Designing a nanobody against an IS630 family transposase

A surface that mixes greasy and polar groups poses a chemical problem: a binder must cover the hydrocarbon while giving buried polar atoms partners to replace water. This largely helical site, on an IS630 family transposase from Pseudomonas, set leucines among serines, arginines and a glutamine. Every structure and binding effect described here was computed, and none was measured in a laboratory.

Target sequence, possibly one domain of the protein: MSAQDIVLSPEESAELSRRTRSATISQRDGRRARVILLAAQGCSRVEIARLVGFSLRSVTLWCKRFQEQGLDGLIVSAPQTPPSKK

Starting nanobody: QVQLVESGGGLVQAGGSLRLSCAASGNLVNILSVGWYRQTPGSQRELVATISSRLLGGAGNTNYVDSVKGRFTISGDNAKNTVYLQMSSLKPEDTAVYYCNLLQIDLPSGALDLYWGQGTQVTVSS

Folding the sequences together gives this model.
């Protein structure tokens, strides 16, 4: 799976850019956004891993999740099972 | 902010050539890459070509989608903050709106920003 398989809309680009800037966003969420932005620009998975500080396997995972689920794929803990059951 | 303006589109006969320009202006910091994309009605934008800086670990690497390899060339002119797409041996299937985008990084914070231009129409008649 190469970076050429990811193409961002203007709306997705703005949101991912915002996530990389936010001091209140977790460092993991910001790094996932960086992975997708770099991948969309054709950066190799090896180079992304080095620049972002993820393993190659993690870079591959997040690219695949984005391709399958868009922005929602970058949110691993979906809201279906919160810690306090209701 | 950063503004991107594409130019150079138009009508051309099959087999012909065009050169697109993407001029960047505004608050430019550390440009990581510039890409050209194209879109036909009803489809997603398609990557056409990218050019990346040495900050991405390469010596100014270029990348192309297979359908344009050998026909299109992406290049940059840092003095003009402009990236070009030289298109040769144009085919009717190259007809699309062509967009550029630009990814830059604020090195102190690590923030990334991706900007898009408004697009330029390329029409290749048979």
């Amino acid at each position: 799976m190469s970076a050429q398989d990811i193409v961002l809309s203007p709306e997705e680009s703005a949101e991912l850019s915002r996530r990389t800037r936010s001091a209140t966003i977790s460092q993991r969420d910001g790094r996932r956004a960086r992975v997708i932005l770099l991948a969309a620009q054709g950066c190799s998975r090896v180079e992304i891993a080095r620049l972002v500080g993820f393993s190659l396997r993690s870079v591959t995972l997040w690219c695949k999740r984005f391709q399958e689920q868009g922005l929602d794929g970058l949110i691993v803990s979906a809201p279906q099972t919160p810690p306090s059951k209701k | 902010q950063v503004q991107l303006v594409e130019s150079g589109g138009g009508l051309v006969q099959a087999g012909g050539s065009l050169r697109l320009s993407c001029a960047a202006s505004g608050n430019l910091v550390n440009i990581l890459s510039v890409g050209w994309y194209r879109q036909t009605p009803g489809s997603q934008r398609e990557l056409v070509a990218t050019i990346s800086s040495r900050l991405l670990g390469g010596a100014g690497n270029t990348n192309y989608v297979d359908s344009v390899k050998g026909r299109f060339t992406i290049s940059g002119d840092n003095a003009k903050n402009t990236v070009y797409l030289q298109m040769s041996s144009l085919k009717p299937e190259d007809t699309a709106v062509y967009y550029c985008n630009l990814l830059q990084i604020d090195l102190p914070s690590g923030a990334l920003d991706l900007y898009w231009g408004q697009g330029t129409q390329v029409t290749v008649s048979s």

Numbering runs sequentially along each chain, without an antibody scheme. The starting nanobody laid CDR3 against the target's R34, L37 and L38, while its S33, Y37 and N101 hydrogen-bonded to target Q41. All mutations were in the nanobody, and each mutant was compared with its parent, the best design so far.

1. L56->K replaced a CDR2 leucine that rested against target C43. The mutant ranked lower. The lysine found no lasting partner, and the nanobody's Y37 lost touch with target V7. A charged side chain probably suited the nonpolar cysteine less well than leucine had.

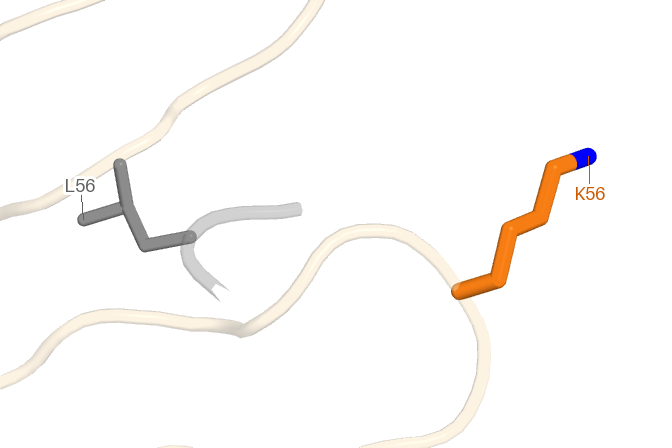
L56->K, with no target residue near enough to draw; close-ups show old side chains in gray, new ones in orange and target residues in blue. Here and below, any dashes link polar atoms that lie close in one sampled model; only those that persist from model to model count as bonds in the text.

2. G35->W changed a CDR1 glycine that only grazed target Q41, and L103->I changed a CDR3 leucine lying against target L37 and Q41. Predicted affinity fell sharply. The complex could not be modelled with confidence. Tryptophan may have crowded the interface, or isoleucine's branch near the backbone may have fitted badly; the two effects could not be separated.

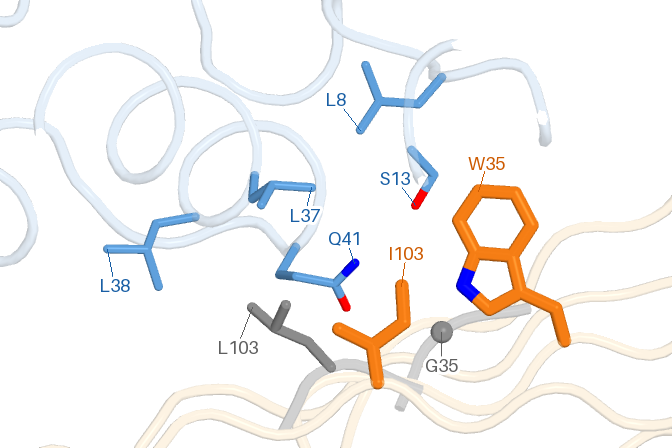
G35->W and L103->I, with target L37, L38 and Q41.

3. L103->F and L112->F put aromatic rings into CDR3. L103 had touched target L37 and Q41, while L112 had nestled among target R34, L37 and L38 and made a backbone hydrogen bond to target T20. This mutant was expected to be a much weaker binder. No reliable binding arrangement emerged, perhaps because one or both rigid rings were too bulky.

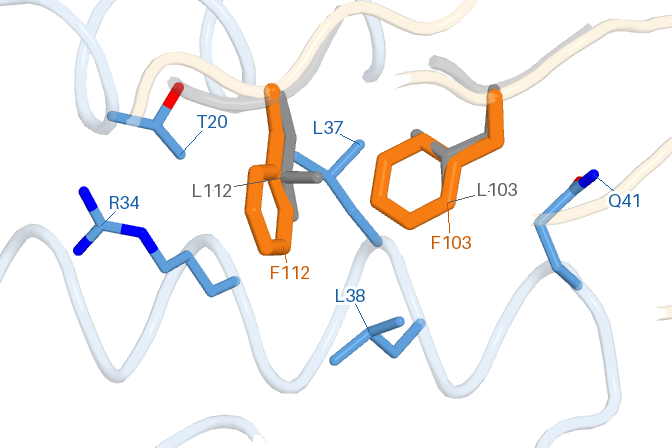
L103->F and L112->F, with target T20, R34, L37, L38 and Q41.

4. D113->Y removed an aspartate that touched target S17 and formed a salt bridge with target R21. L114->V shortened its CDR3 neighbour, which lay against target S13, L37 and Q41 and bonded through its backbone to S17. The mutant ranked far lower, and its placement was uncertain. Valine may have lacked the reach to fill leucine's space, though the tyrosine could also have interfered.

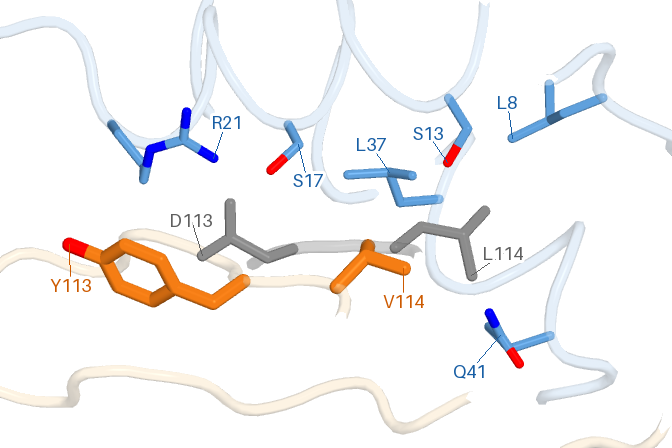
D113->Y and L114->V, with target S13, S17, R21, L37 and Q41.

5. L56->D put an acid in place of the leucine beside target C43. The modelled interaction got weaker, with no dependable pose to inspect. Since both charges had now ranked below leucine, the likeliest shared cause was the loss of a hydrophobic contact.

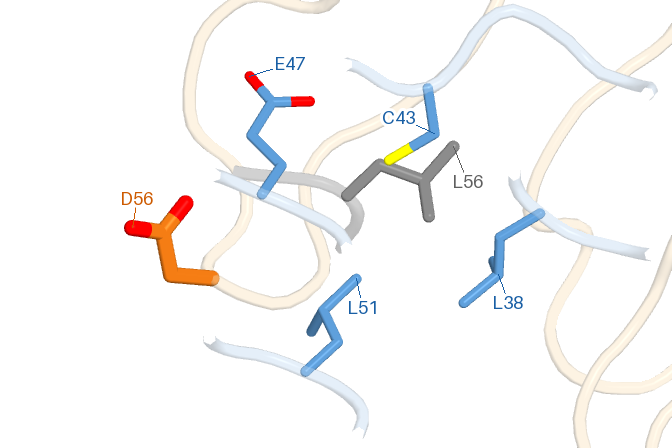
L56->D laid onto the parent's pose, with target L38, C43, E47 and L51.

6. L55->V altered a CDR2 leucine that just brushed target L51, and L114->V shortened the leucine against target S13, L37 and Q41. Predicted affinity fell steeply, and the nanobody could not be placed reliably. Suspicion rested on position 114, which had far more contact to lose and had also been changed in mutant 4.

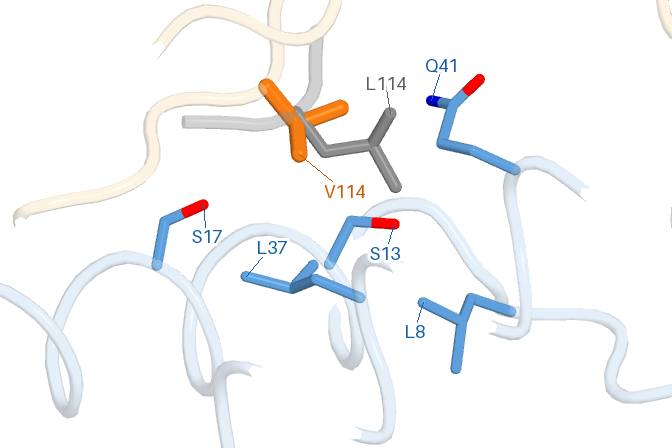
L114->V, with target L8, S13, S17, L37 and Q41.

7. L55->S and G58->R made CDR2 more polar. L55 had only skimmed target L51, and G58 had no consistent contact. The ranking was essentially unchanged. Neither new residue engaged the target steadily, suggesting that both positions faced mostly solvent. The parent was retained.

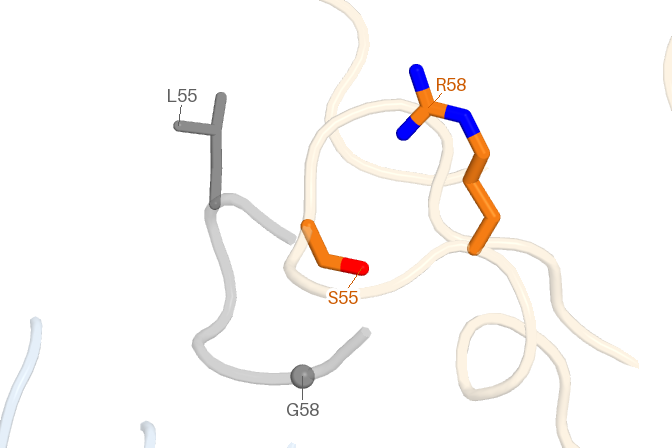
L55->S and G58->R, with no target residue close enough to show.

8. L28->I changed a CDR1 residue with no regular target contact, and L112->M changed the leucine among target R34, L37 and L38. The mutant ranked higher and became the parent. M112 kept those partners and the backbone bond to target T20, while I28 stayed out of contact. The nanobody's Y37 let go of target V7, and its L114 of target Q41. Flexible methionine may have fitted better, but the contacts did not explain the gain or show which mutation produced it.

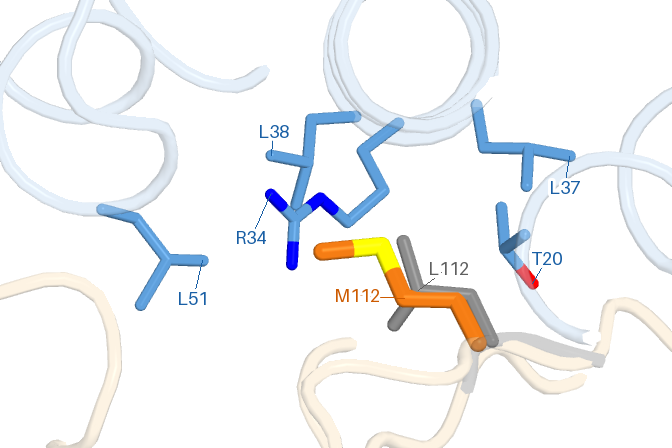
L112->M, with target T20, R34, L37, L38 and L51.

9. M112->L restored leucine against target R34, L37 and L38, while L114->V shortened the side chain touching target S13 and L37. The modelled interaction became much weaker, and no trustworthy pose was found. Leucine at 112 had supported a defined interface at the start, so valine, now present in three sharply lower mutants, was the likelier cause, although it was never tested alone.

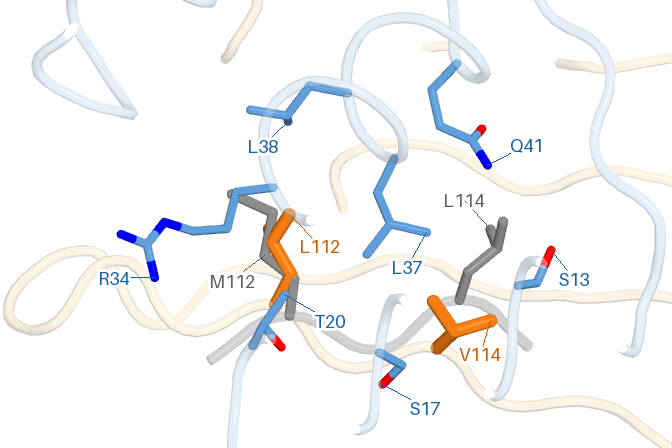
M112->L and L114->V, with target S13, S17, T20, R34, L37 and L38.

10. V34->S changed a CDR1 valine in marginal contact with target Q41, and L114->Y enlarged the leucine against target S13 and L37. The mutant ranked far lower. Yet Y114 kept leucine's contacts, reached target L8 and hydrogen-bonded to Q41, and the nanobody's Y37 regained target V7. S34 remained marginal. These contacts did not account for the drop; the ring may have strained the fit, or serine may have unsettled the nanobody's core.

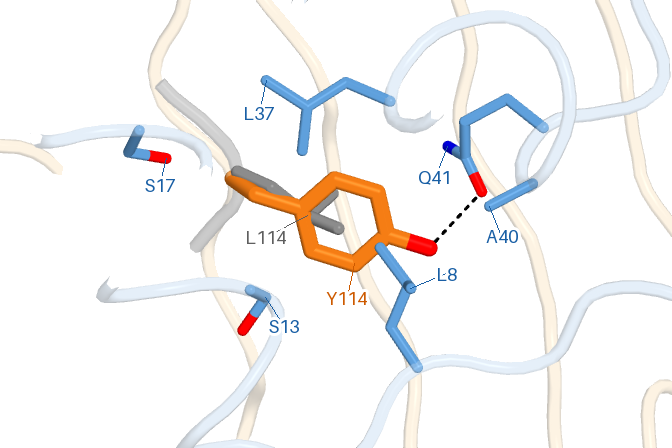
L114->Y, with target L8, S13, S17, L37, A40 and Q41.

11. L103->A trimmed the leucine that now covered target L37, L38 and Q41. G110->F added a ring to a CDR3 glycine whose backbone bonded to target R34. A much weaker binder was predicted, without a convincing pose. Alanine plausibly left the target's leucines uncovered, though the phenylalanine might also have clashed.

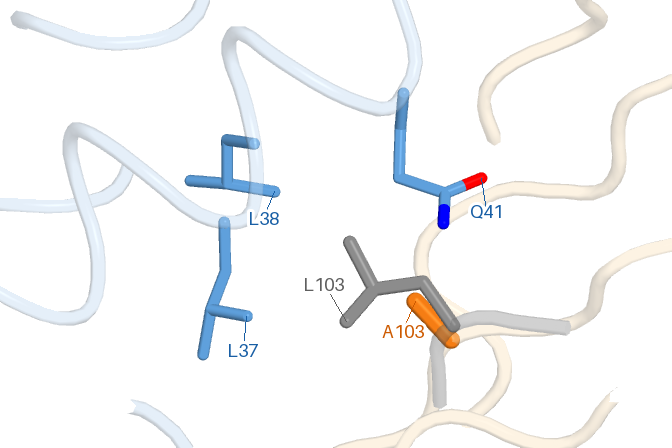
L103->A, with target L37, L38 and Q41.

12. G110->M gave a side chain to the glycine bonded to target R34, and D113->G removed the aspartate paired with target R21. Predicted affinity rose, and both mutations were carried forward. M110 leaned against R34, while G113 only brushed target S17 and R21. M112 added packing on target T20 and a backbone bond to R21, and Y37 touched target V7 again. Methionine may have covered the arginine's hydrocarbon stem, and glycine may have let the loop settle closer. Whichever mattered more, the salt bridge was dispensable in this combination.

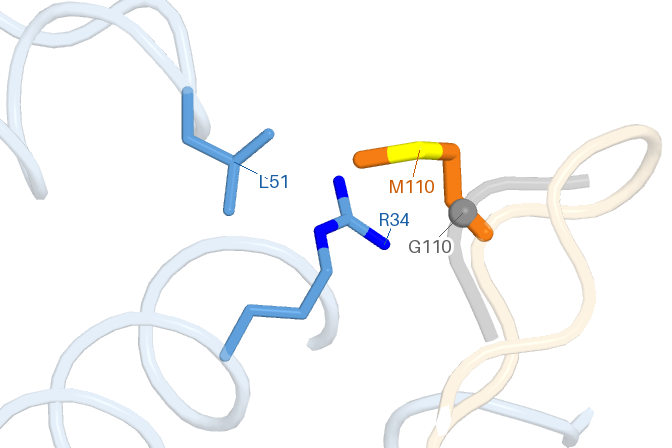
G110->M, with target R34 and L51.

13. M110->G removed the side chain resting on target R34. M112->I replaced the methionine that lay among target T20, R34, L37 and L38 and bonded through its backbone to T20 and R21. The mutant ranked far lower, and its binding mode was unresolved. Earlier parents had tolerated glycine at 110, which pointed to isoleucine's shape as the problem, but they had not also carried G113.

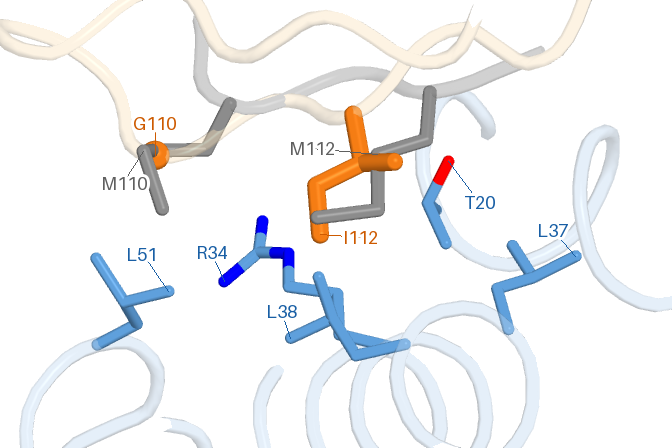
M110->G and M112->I, with target T20, R34, L37, L38 and L51.

14. T50->N replaced a CDR2 threonine that scarcely reached target Q41. The modelled interaction got stronger, making this mutant the parent. N50 hydrogen-bonded to the backbone of Q41, M110 gained a backbone bond to target R34, and L114 touched Q41 again. The amide probably reached a partner that the shorter threonine could not.

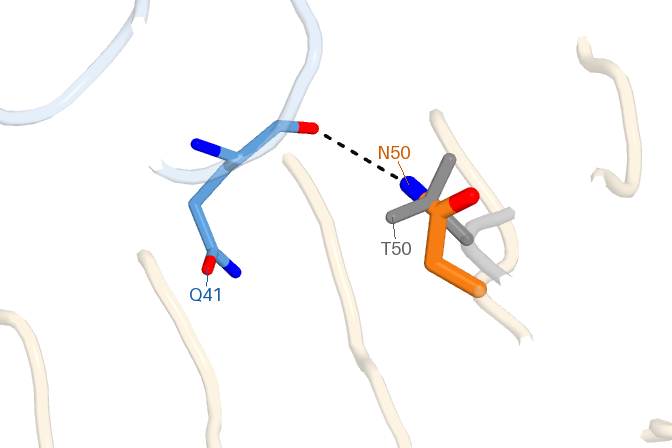
T50->N, with target Q41.

15. S52->K lengthened a CDR2 serine that had no stable target contact. Predicted affinity stayed about level, so the parent stood. K52 did hydrogen-bond to the backbone of target G42, but the cost of restraining and dehydrating a lysine may have cancelled the benefit.

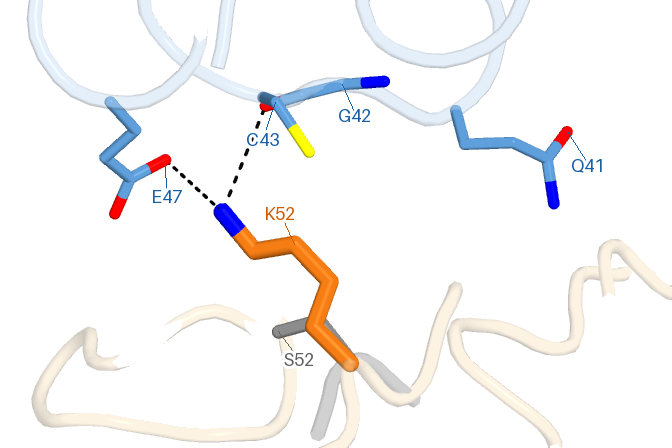
S52->K, with target Q41, G42, C43 and E47.

16. N101->T changed the CDR3 asparagine hydrogen-bonded to target Q41, and L103->T changed the leucine over target L37, L38 and Q41. The mutant was expected to be a far weaker binder. Its pose was too uncertain to interpret, but the short threonines may have sacrificed the hydrogen bond, the hydrophobic cover or both.

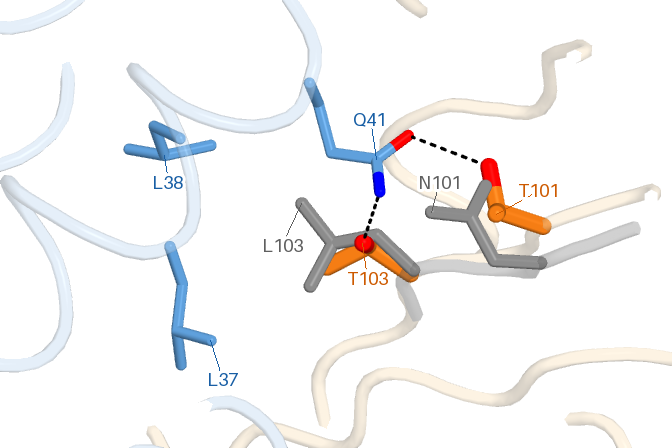
N101->T and L103->T, with target L37, L38 and Q41.

The best design was mutant 14, carrying L28->I, T50->N, G110->M, L112->M and D113->G. It ranked far higher than the starting nanobody, and its interface was predicted with confidence.

Final nanobody: QVQLVESGGGLVQAGGSLRLSCAASGNIVNILSVGWYRQTPGSQRELVANISSRLLGGAGNTNYVDSVKGRFTISGDNAKNTVYLQMSSLKPEDTAVYYCNLLQIDLPSMAMGLYWGQGTQVTVSS

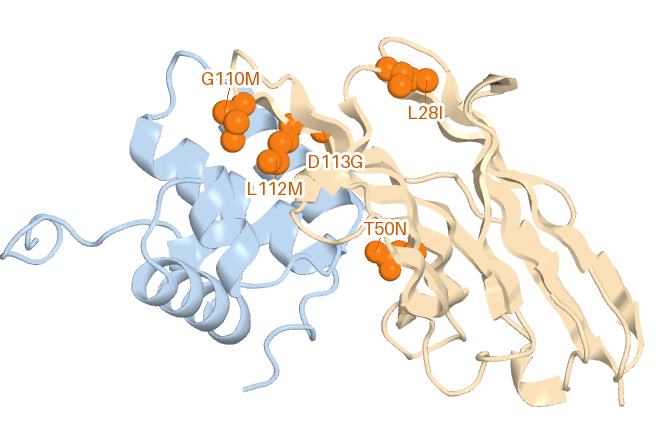
The final complex, with the target in pale blue, the nanobody in pale orange and side chains changed from the start as orange spheres.

For this target, the predictions favored aliphatic CDR3 side chains over the patch around its L37 and L38: leucine at nanobody positions 103 and 114, and methionine at 112. Methionine at 110, against target R34, was favored together with glycine at 113. Target Q41 was best served by hydrogen-bonding partners, the nanobody's S33, Y37, N50 and N101, with N50 the only improvement isolated by a single mutation. At the edges, L56 covered target C43, and the untested framework residues R45 and W116 rested on target P10.

The predictions argued against charge at nanobody position 56. They also disfavored aromatic or beta-branched residues at 103, 112 and 114, and alanine at 103, although all that evidence came from paired mutations. Lysine at 52 and polar changes at 55 and 58 offered no predicted gain. Overall, they favored a close hydrophobic fit beside a well-paired glutamine over simply adding bulk or contacts.